# Nanobody mutations against a Clostridium ubiquitin-like domain-containing protein

The target was a ubiquitin-like domain-containing protein from Clostridium, possibly just one domain of it. The site combined an exposed, acidic strand with a largely hydrophobic patch between that strand and a helix.

Target sequence: MNKVNNIIVTVRIKDKNRQADFDLPLDESLENVMNIVYPSLLQVNSVEEEMLKNKQFYINGKGLDKASTLRDNAIWDGSILEIY

Starting nanobody: QLQLQESGPGLVKPSETLSLTCTVSGGSIIDPGVYWGWIRQPPGKGLEWIGHIDYRGNTHYNPSLENRVTISVDTSKNQFSLKLSSVTAADTAVYYCARRILLTKGGIKIRSIYRGQGTLVTVSS

Co-folded model of the target and the binder:
């Protein structure tokens, strides 16, 4: 039986009305994860580091520490992660 | 523009086989590094991965469902399909076909999931 260390999360950029589902690793920092996810949602290869640095990440209205992981925040499959 | 469209019966009787087809348009199902999959969402619950298949026919199934699931691909029709046998009311859900793409940066691997619009399948007598 293969161990699953990933969960499916809907990631939504609130002010740009864009979202998609991602199979995200539980043990990577949100900052590292979003360096991949955020450009993908904007349909570009990369974004400037300063642009992402100014963004806030939320689940159920609660702000998340960018250095934390999904496991640190007890996030489960089907969660919606919002970027403001 | 790539589009995924689910098709199949919206009502299935208990103990029968749920059968869905996903038609891929605006792109080719023959795409190395891409997995074509099925995801479902029971009413009021989160998304549940069912399984996926690559264009060569290699499958990977959710262990909780693998005894009842068959996913197949027909590259000549640009389609892939789901069969879920011995259904019960617990299998009532919105079913989505999906394209899964590997995204990699700095050794971190993430899969983006592009879903179709979904089709409700109700299991009821």
């Amino acid at each position: 039986m293969n161990k699953v260390n990933n969960i499916i999360v809907t990631v939504r950029i609130k002010d740009k009305n864009r979202q998609a589902d991602f199979d995200l690793p539980l043990d990577e920092s949100l900052e590292n994860v979003m360096n991949i996810v955020y450009p993908s949602l904007l349909q570009v290869n990369s974004v400037e580091e300063e642009m992402l640095k100014n963004k806030q990440f939320y689940i159920n209205g609660k702000g998340l520490d960018k250095a934390s992981t999904l496991r640190d925040n007890a996030i489960w499959d089907g969660s919606i992660l919002e970027i403001y | 523009q790539l589009q995924l469209q689910e098709s199949g019966p919206g009502l299935v009787k208990p103990s029968e086989t749920l059968s869905l087809t996903c038609t891929v348009s605006g792109g080719s199902i023959i795409d190395p590094g891409v997995y074509w999959g099925w995801i479902r969402q029971p009413p009021g619950k989160g998304l549940e991965w069912i399984g996926h298949i690559d264009y060569r026919g290699n499958t990977h199934y959710n262990p909780s469902l693998e005894n009842r699931v068959t996913i197949s691909v027909d590259t000549s029709k640009n389609q892939f399909s789901l069969k879920l046998s011995s259904v019960t009311a617990a299998d009532t859900a919105v079913y989505y076909c999906a394209r899964r793409i590997l995204l990699t940066k700095g050794g971190i691997k993430i899969r983006s999931i592009y879903r179709g619009q979904g089709t409700l399948v109700t299991v009821s007598s």

Numbering runs sequentially along each chain, without an antibody scheme. The strand spanned target Ala20 to Pro25, and the helix included Asn32, Ile36, Ser40 and Leu41. All structures and outcomes here were computed, and none was measured in a lab.

Each round mutated the nanobody's CDR3 in the parent sequence, meaning the best design up to that point.

## Round 1: I110P

Binder Ile110 sat among target Phe22, Leu24, Pro25, Val33, Ile36 and Val37. With proline, the modelled interaction got weaker, and isoleucine stayed. No reliable binding pose emerged, perhaps because proline constrained the backbone just where it paired with the target strand.

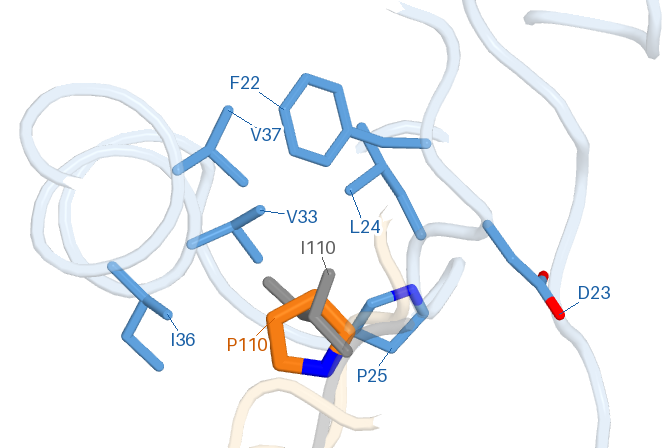
I110P, with the old side chain gray, the new one orange and target residues, including Phe22, Leu24 and Ile36, blue. Dashes in these pictures mark polar contacts in a single prediction; the text goes by what most predictions agree on, which may be fewer bonds.

## Round 2: I110V

The same isoleucine, lodged between the target's strand and helix, became valine. This was expected to enhance affinity, and it entered the parent sequence. Val110 touched only target Phe22, Leu24 and Ile36, so added contact was not the explanation. A smaller, still β-branched side chain may have let the loop settle more comfortably.

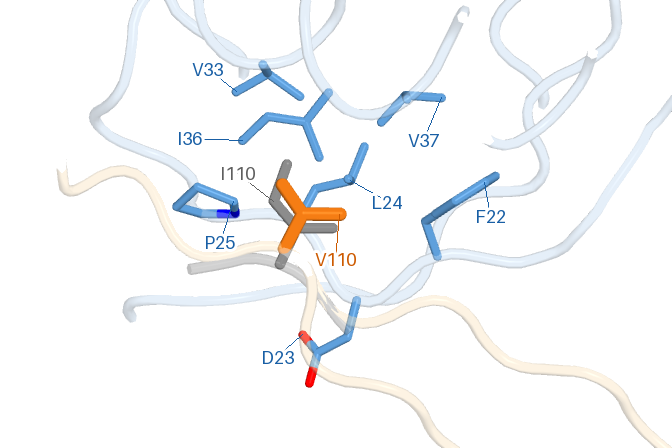
I110V among target Phe22, Leu24, Val33 and Ile36.

## Round 3: K109M, S112K and I113K

Binder Lys109 grazed target Pro25, and Ser112 touched target Phe22. Binder Ile113 lay against target Ile8, Asp21 and Phe22, with a backbone hydrogen bond to Asp21. The modelled interaction became far weaker, and the set was dropped. The nanobody could not be placed confidently. Burying two lysines near hydrophobic residues was a plausible cause, though neither was tested alone.

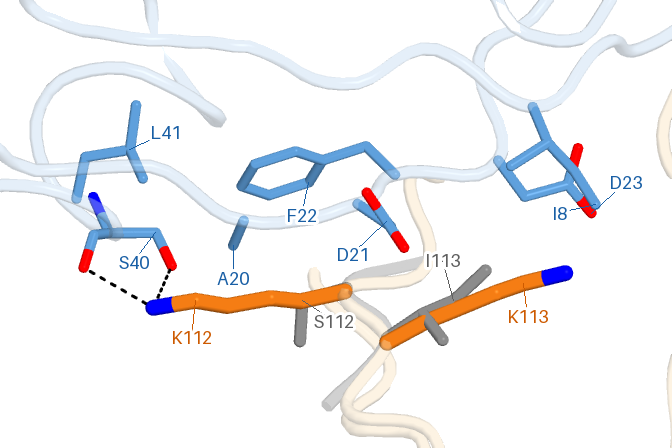
I113K and S112K near target Ile8, Asp21 and Phe22.

## Round 4: K105F

Binder Lys105 rested on target Ile36. Phenylalanine was expected to reduce affinity and was not kept. The pose was too uncertain to read, but a rigid benzyl group may have fitted the helix surface less well than a flexible chain.

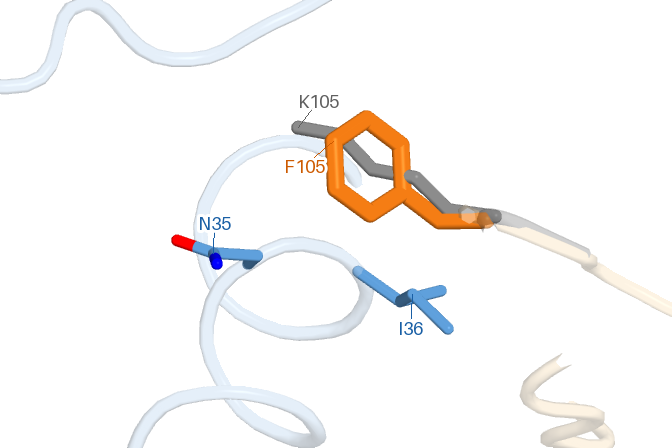
K105F beside target Asn35 and Ile36.

## Round 5: R111E

Binder Arg111 shared a backbone hydrogen bond with target Asp23. Glutamate made the modelled interaction far stronger and was carried forward. The bond persisted, while the new carboxylate sat close to the like charge of Asp23, so the contacts did not explain the gain. Removing a positive charge from an already very basic loop may have outweighed that repulsion.

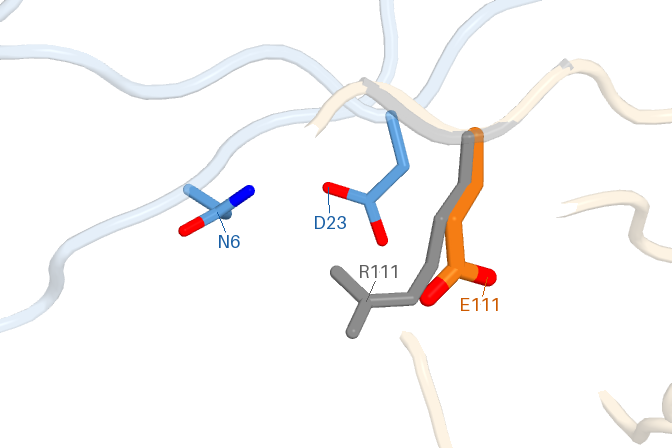
R111E with target Asn6 and Asp23.

## Round 6: L103K, S112R and I113Y

Binder Leu103 touched target Ile36, Ser112 met target Phe22, and Ile113 covered target Ile8 and Asp21 through Asp23. A large reduction in affinity was predicted, so the parent sequence stood. Lys103 and Tyr113 kept the old contacts, while Arg112 added target Ala20 and hydrogen bonds to Ser40. Those contacts did not account for the loss, though crowding by larger side chains was possible.

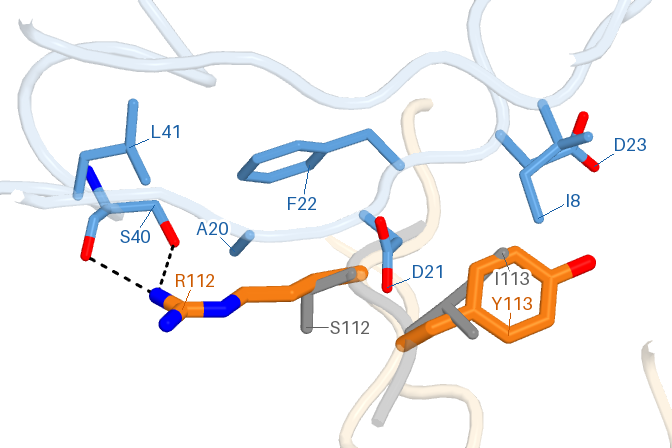
I113Y and S112R with target Ile8, Phe22 and Ser40.

## Round 7: K105H, I108M and S112L

Binder Ile108 lay across target Glu28, Asn32 and Ile36, while Lys105 and Ser112 touched target Ile36 and Phe22, respectively. The modelled interaction hardly changed, and nothing was kept. His105 and Leu112 held the same partners, Met108 added target Pro25 and Val33, and binder Trp49 reached target Lys3. The wider footprint apparently offered no net benefit.

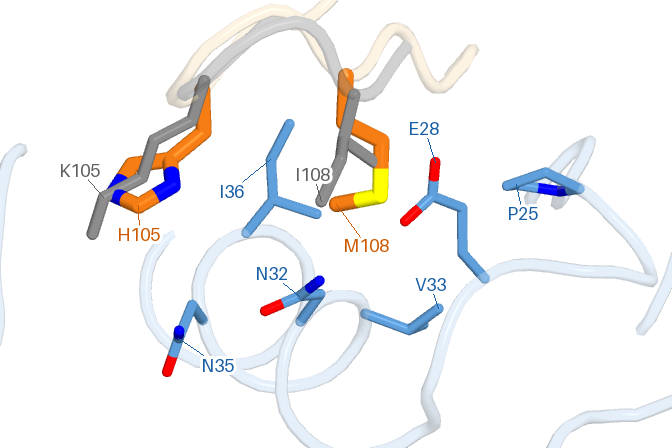
I108M and K105H near target Pro25, Asn32 and Ile36.

## Round 8: R100K, I108W and E111K

Binder Arg100 formed a salt bridge with target Asp23, whose backbone bonded to binder Glu111. Ile108 contacted target Glu28, Asn32 and Ile36. Together the mutations were expected to reduce affinity sharply and were discarded. No dependable pose remained. Tryptophan's bulk or the return of a positive charge at 111 could have contributed.

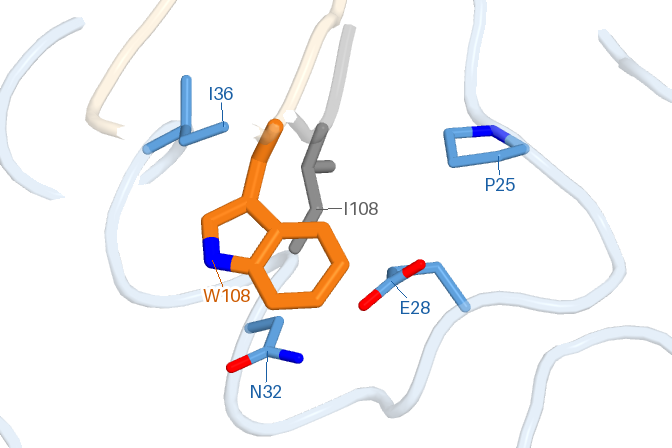
I108W beside target Glu28, Asn32 and Ile36.

## Round 9: L103K, E111Y and S112M

Binder Leu103, Glu111 and Ser112 met target Ile36, Asp23 and Phe22, respectively. The modelled interaction got stronger, and all three mutations joined the parent sequence.

Lys103 still touched target Ile36. Tyr111 kept the backbone bond and also leaned against Asp23, without glutamate's repulsion. Met112 spread over target Ala20, Phe22, Ser40 and Leu41, while binder Val110 lost Phe22. Charge relief and better hydrophobic filling were both plausible, but their contributions could not be separated.

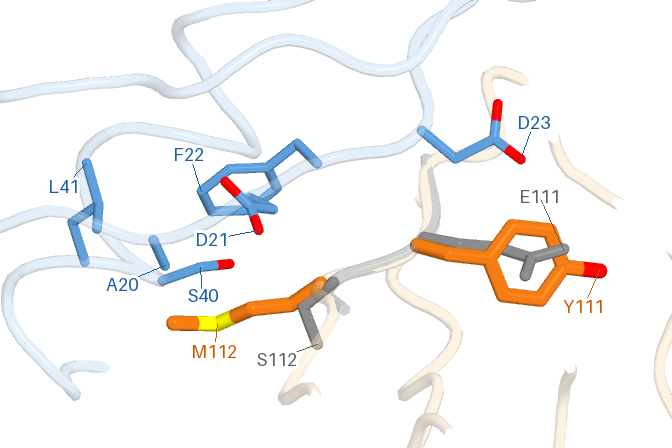
S112M and E111Y with target Ala20, Phe22, Asp23 and Leu41.

## Round 10: R100T

Threonine replaced the binder arginine that paired with target Asp23. Predicted affinity stayed level, and arginine was retained. Thr100 made no consistent target contact, but binder Trp49 and Tyr111 reached target Met1, and Val110 regained target Phe22. Either these compensated, or the salt bridge had been worth little.

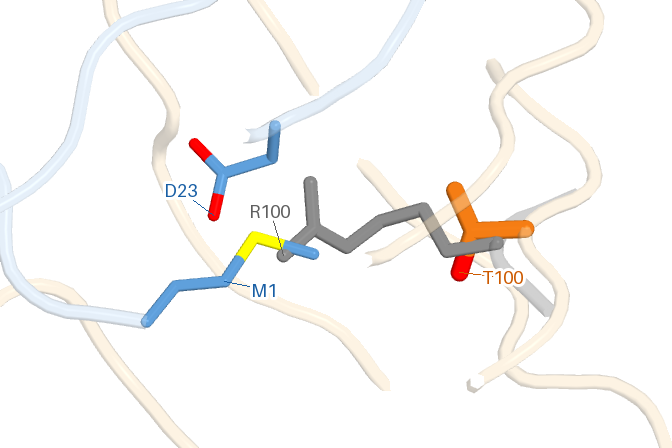
R100T with target Met1 and Asp23.

## Round 11: K105E, K109R and Y111F

Binder Lys105 touched target Ile36, Lys109 brushed target Pro25, and Tyr111 lay on target Asp23. The modelled interaction was essentially unchanged, so the parent sequence stayed. Each replacement preserved its contacts, and binder Val110 picked up target Phe22. This suggested that the tyrosine hydroxyl was dispensable, at least in this combination.

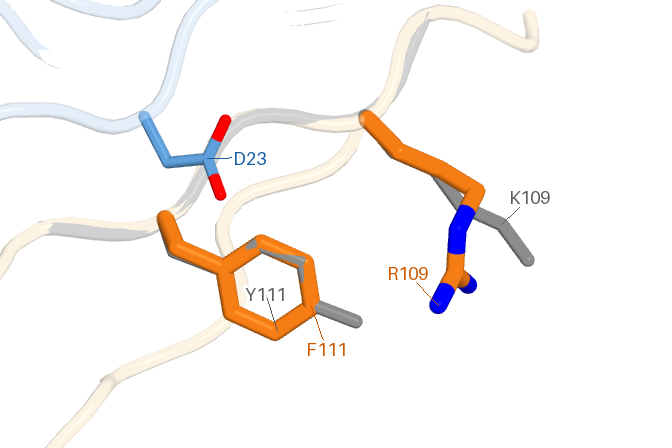
Y111F and K109R with target Asp23.

## Round 12: K105N

Binder Lys105, on target Ile36, was shortened to asparagine. Little change in affinity was expected, and the mutation was not adopted. Asn105 kept that contact, while binder Lys103 gained target Ser40 and Val110 gained target Phe22. Position 105 apparently did not need a positive charge.

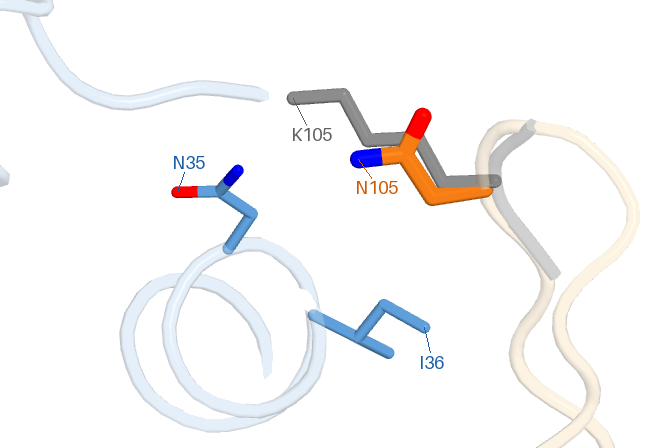
K105N next to target Asn35 and Ile36.

## Round 13: Y111I

Binder Tyr111 engaged target Asp23 through both packing and a backbone bond. Isoleucine weakened the modelled interaction, so tyrosine stayed. Both contacts survived, and binder Val110 added target Phe22, leaving no obvious cause. A flat ring may have covered the strand better than a branched chain.

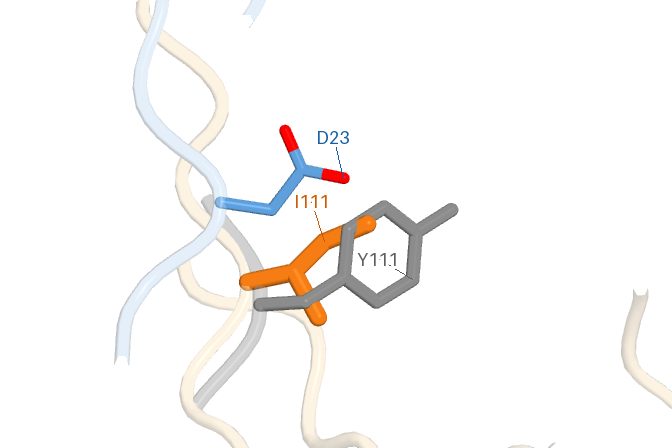
Y111I beside target Asp23.

## Round 14: I108F, Y111E and I113Q

Binder Ile108 touched target Glu28, Asn32 and Ile36, Tyr111 met target Asp23, and Ile113 spanned target Ile8 and Asp21 through Asp23. This combination was expected to reduce affinity greatly and was set aside. Its placement on the target was uncertain. Since Glu111 had served in an earlier parent sequence, bulk at 108 or polarity at 113 seemed likelier causes, though losing tyrosine may have added to them.

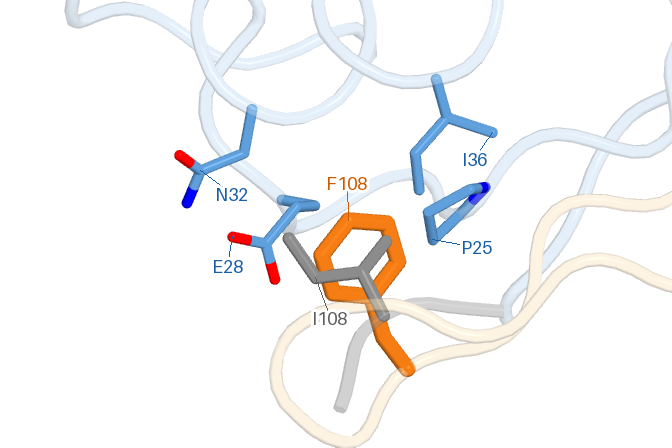
I108F near target Pro25, Glu28, Asn32 and Ile36.

## Round 15: K105M, Y111K and M112N

Binder Lys105 and Tyr111 rested on target Ile36 and Asp23, while Met112 reached target Ala20, Phe22, Ser40 and Leu41. A much weaker modelled interaction ruled the set out. There was no trustworthy pose to inspect. Positive charge at 111 and lost hydrophobic packing at 112 were both reasonable suspects.

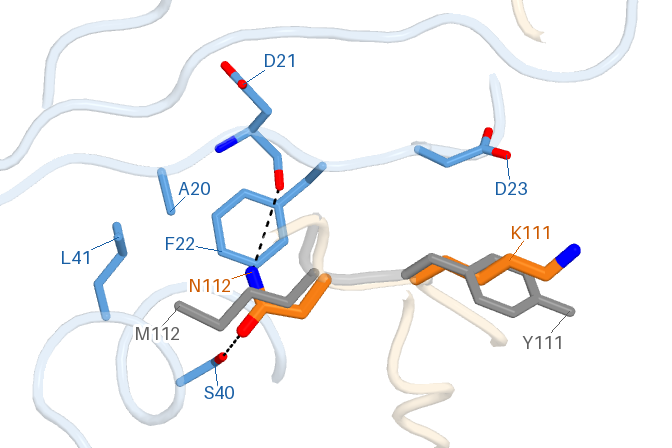
M112N and Y111K with target Phe22, Asp23 and Leu41.

## Round 16: Y111L

Leucine replaced the binder tyrosine lying against target Asp23. It was expected to reduce affinity and was not carried forward. Leu111 retained the packing and backbone bond, but binder Met112 lost target Ala20. Alongside the isoleucine result, this suggested that hydrophobicity alone could not replace the ring.

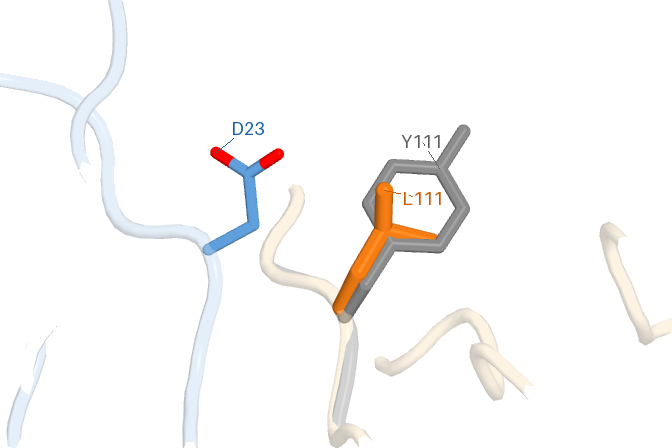
Y111L beside target Asp23.

## Round 17: I108L

Binder Ile108, touching target Glu28, Asn32 and Ile36, became its isomer leucine. The modelled interaction held steady, and isoleucine remained. Leu108 traded target Ile36 for Pro25, and binder Lys105 gained target Asn35. This patch seemed to accept differently shaped aliphatic chains.

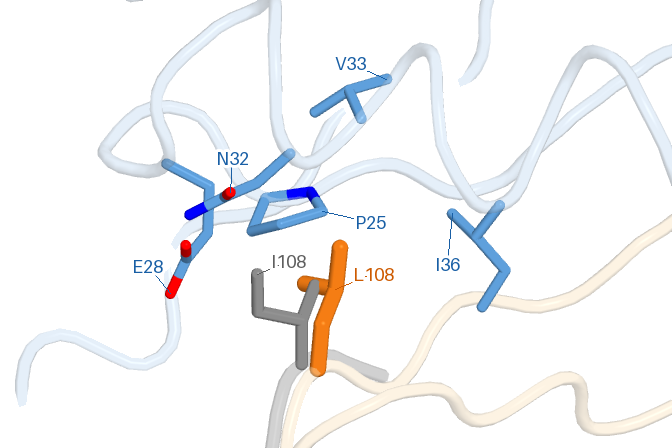
I108L among target Pro25, Glu28, Asn32 and Ile36.

## Round 18: T104Y, Y111F and M112F

Binder Thr104 skimmed target Ile36, Tyr111 lay on target Asp23, and Met112 contacted target Ala20, Phe22, Ser40 and Leu41. The modelled interaction got far weaker, and the parent sequence was kept.

Tyr104 found no lasting contact, Phe111 preserved tyrosine's contacts, and binder Val110 regained target Phe22. Phe112 touched target Ala20 and Phe22 but missed the helix. Because Phe111 had been tolerated in round 11, the other two mutations were the likelier causes.

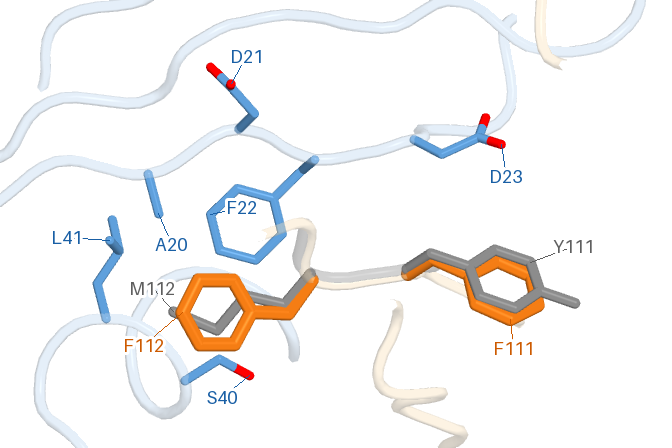
M112F and Y111F with target Phe22, Asp23, Ser40 and Leu41.

## The final design and what the target favored

The best design came from round 9 and differed from the start by L103K, I110V, R111Y and S112M. Its modelled interaction was far stronger than the start's, with a confidently predicted interface.

Final nanobody: QLQLQESGPGLVKPSETLSLTCTVSGGSIIDPGVYWGWIRQPPGKGLEWIGHIDYRGNTHYNPSLENRVTISVDTSKNQFSLKLSSVTAADTAVYYCARRILKTKGGIKVYMIYRGQGTLVTVSS

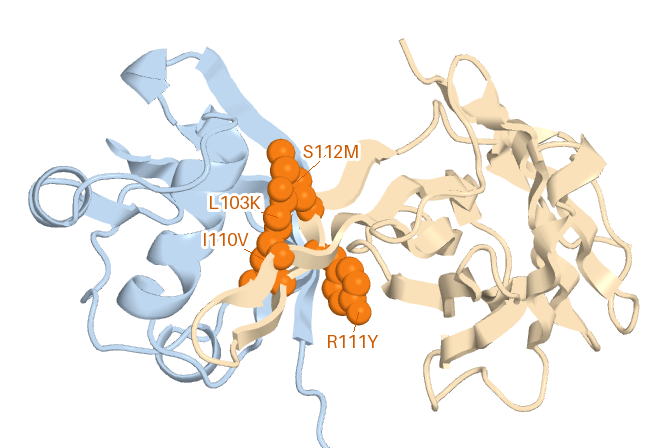
The final complex, with the target pale blue, the binder pale orange and side chains that differ from the start as orange spheres.

The predictions favored a CDR3 that paired its backbone at 111 and 113 with target Asp23 and Asp21, surrounded by hydrophobic packing. Valine did best of the residues tried at binder position 110, and an aromatic ring suited 111. Methionine at 112 bridged strand and helix, although its benefit was never isolated. Binder Ile113 covered target Ile8 together with framework Ile39 and Leu47, and every combination that replaced it fared far worse.

There was more freedom elsewhere on the binder. Position 108 accepted aliphatic chains, and 105 accepted several polar ones. Arg100 and framework Arg115 formed salt bridges with target Asp23 and Asp21, but the first appeared replaceable and the second went untested.

The predictions argued against proline at 110, phenylalanine at 105, and basic or branched aliphatic residues at 111. On the weaker evidence of combined mutations, they also disfavored aromatics at 108 and lysine, arginine, asparagine or phenylalanine at 112.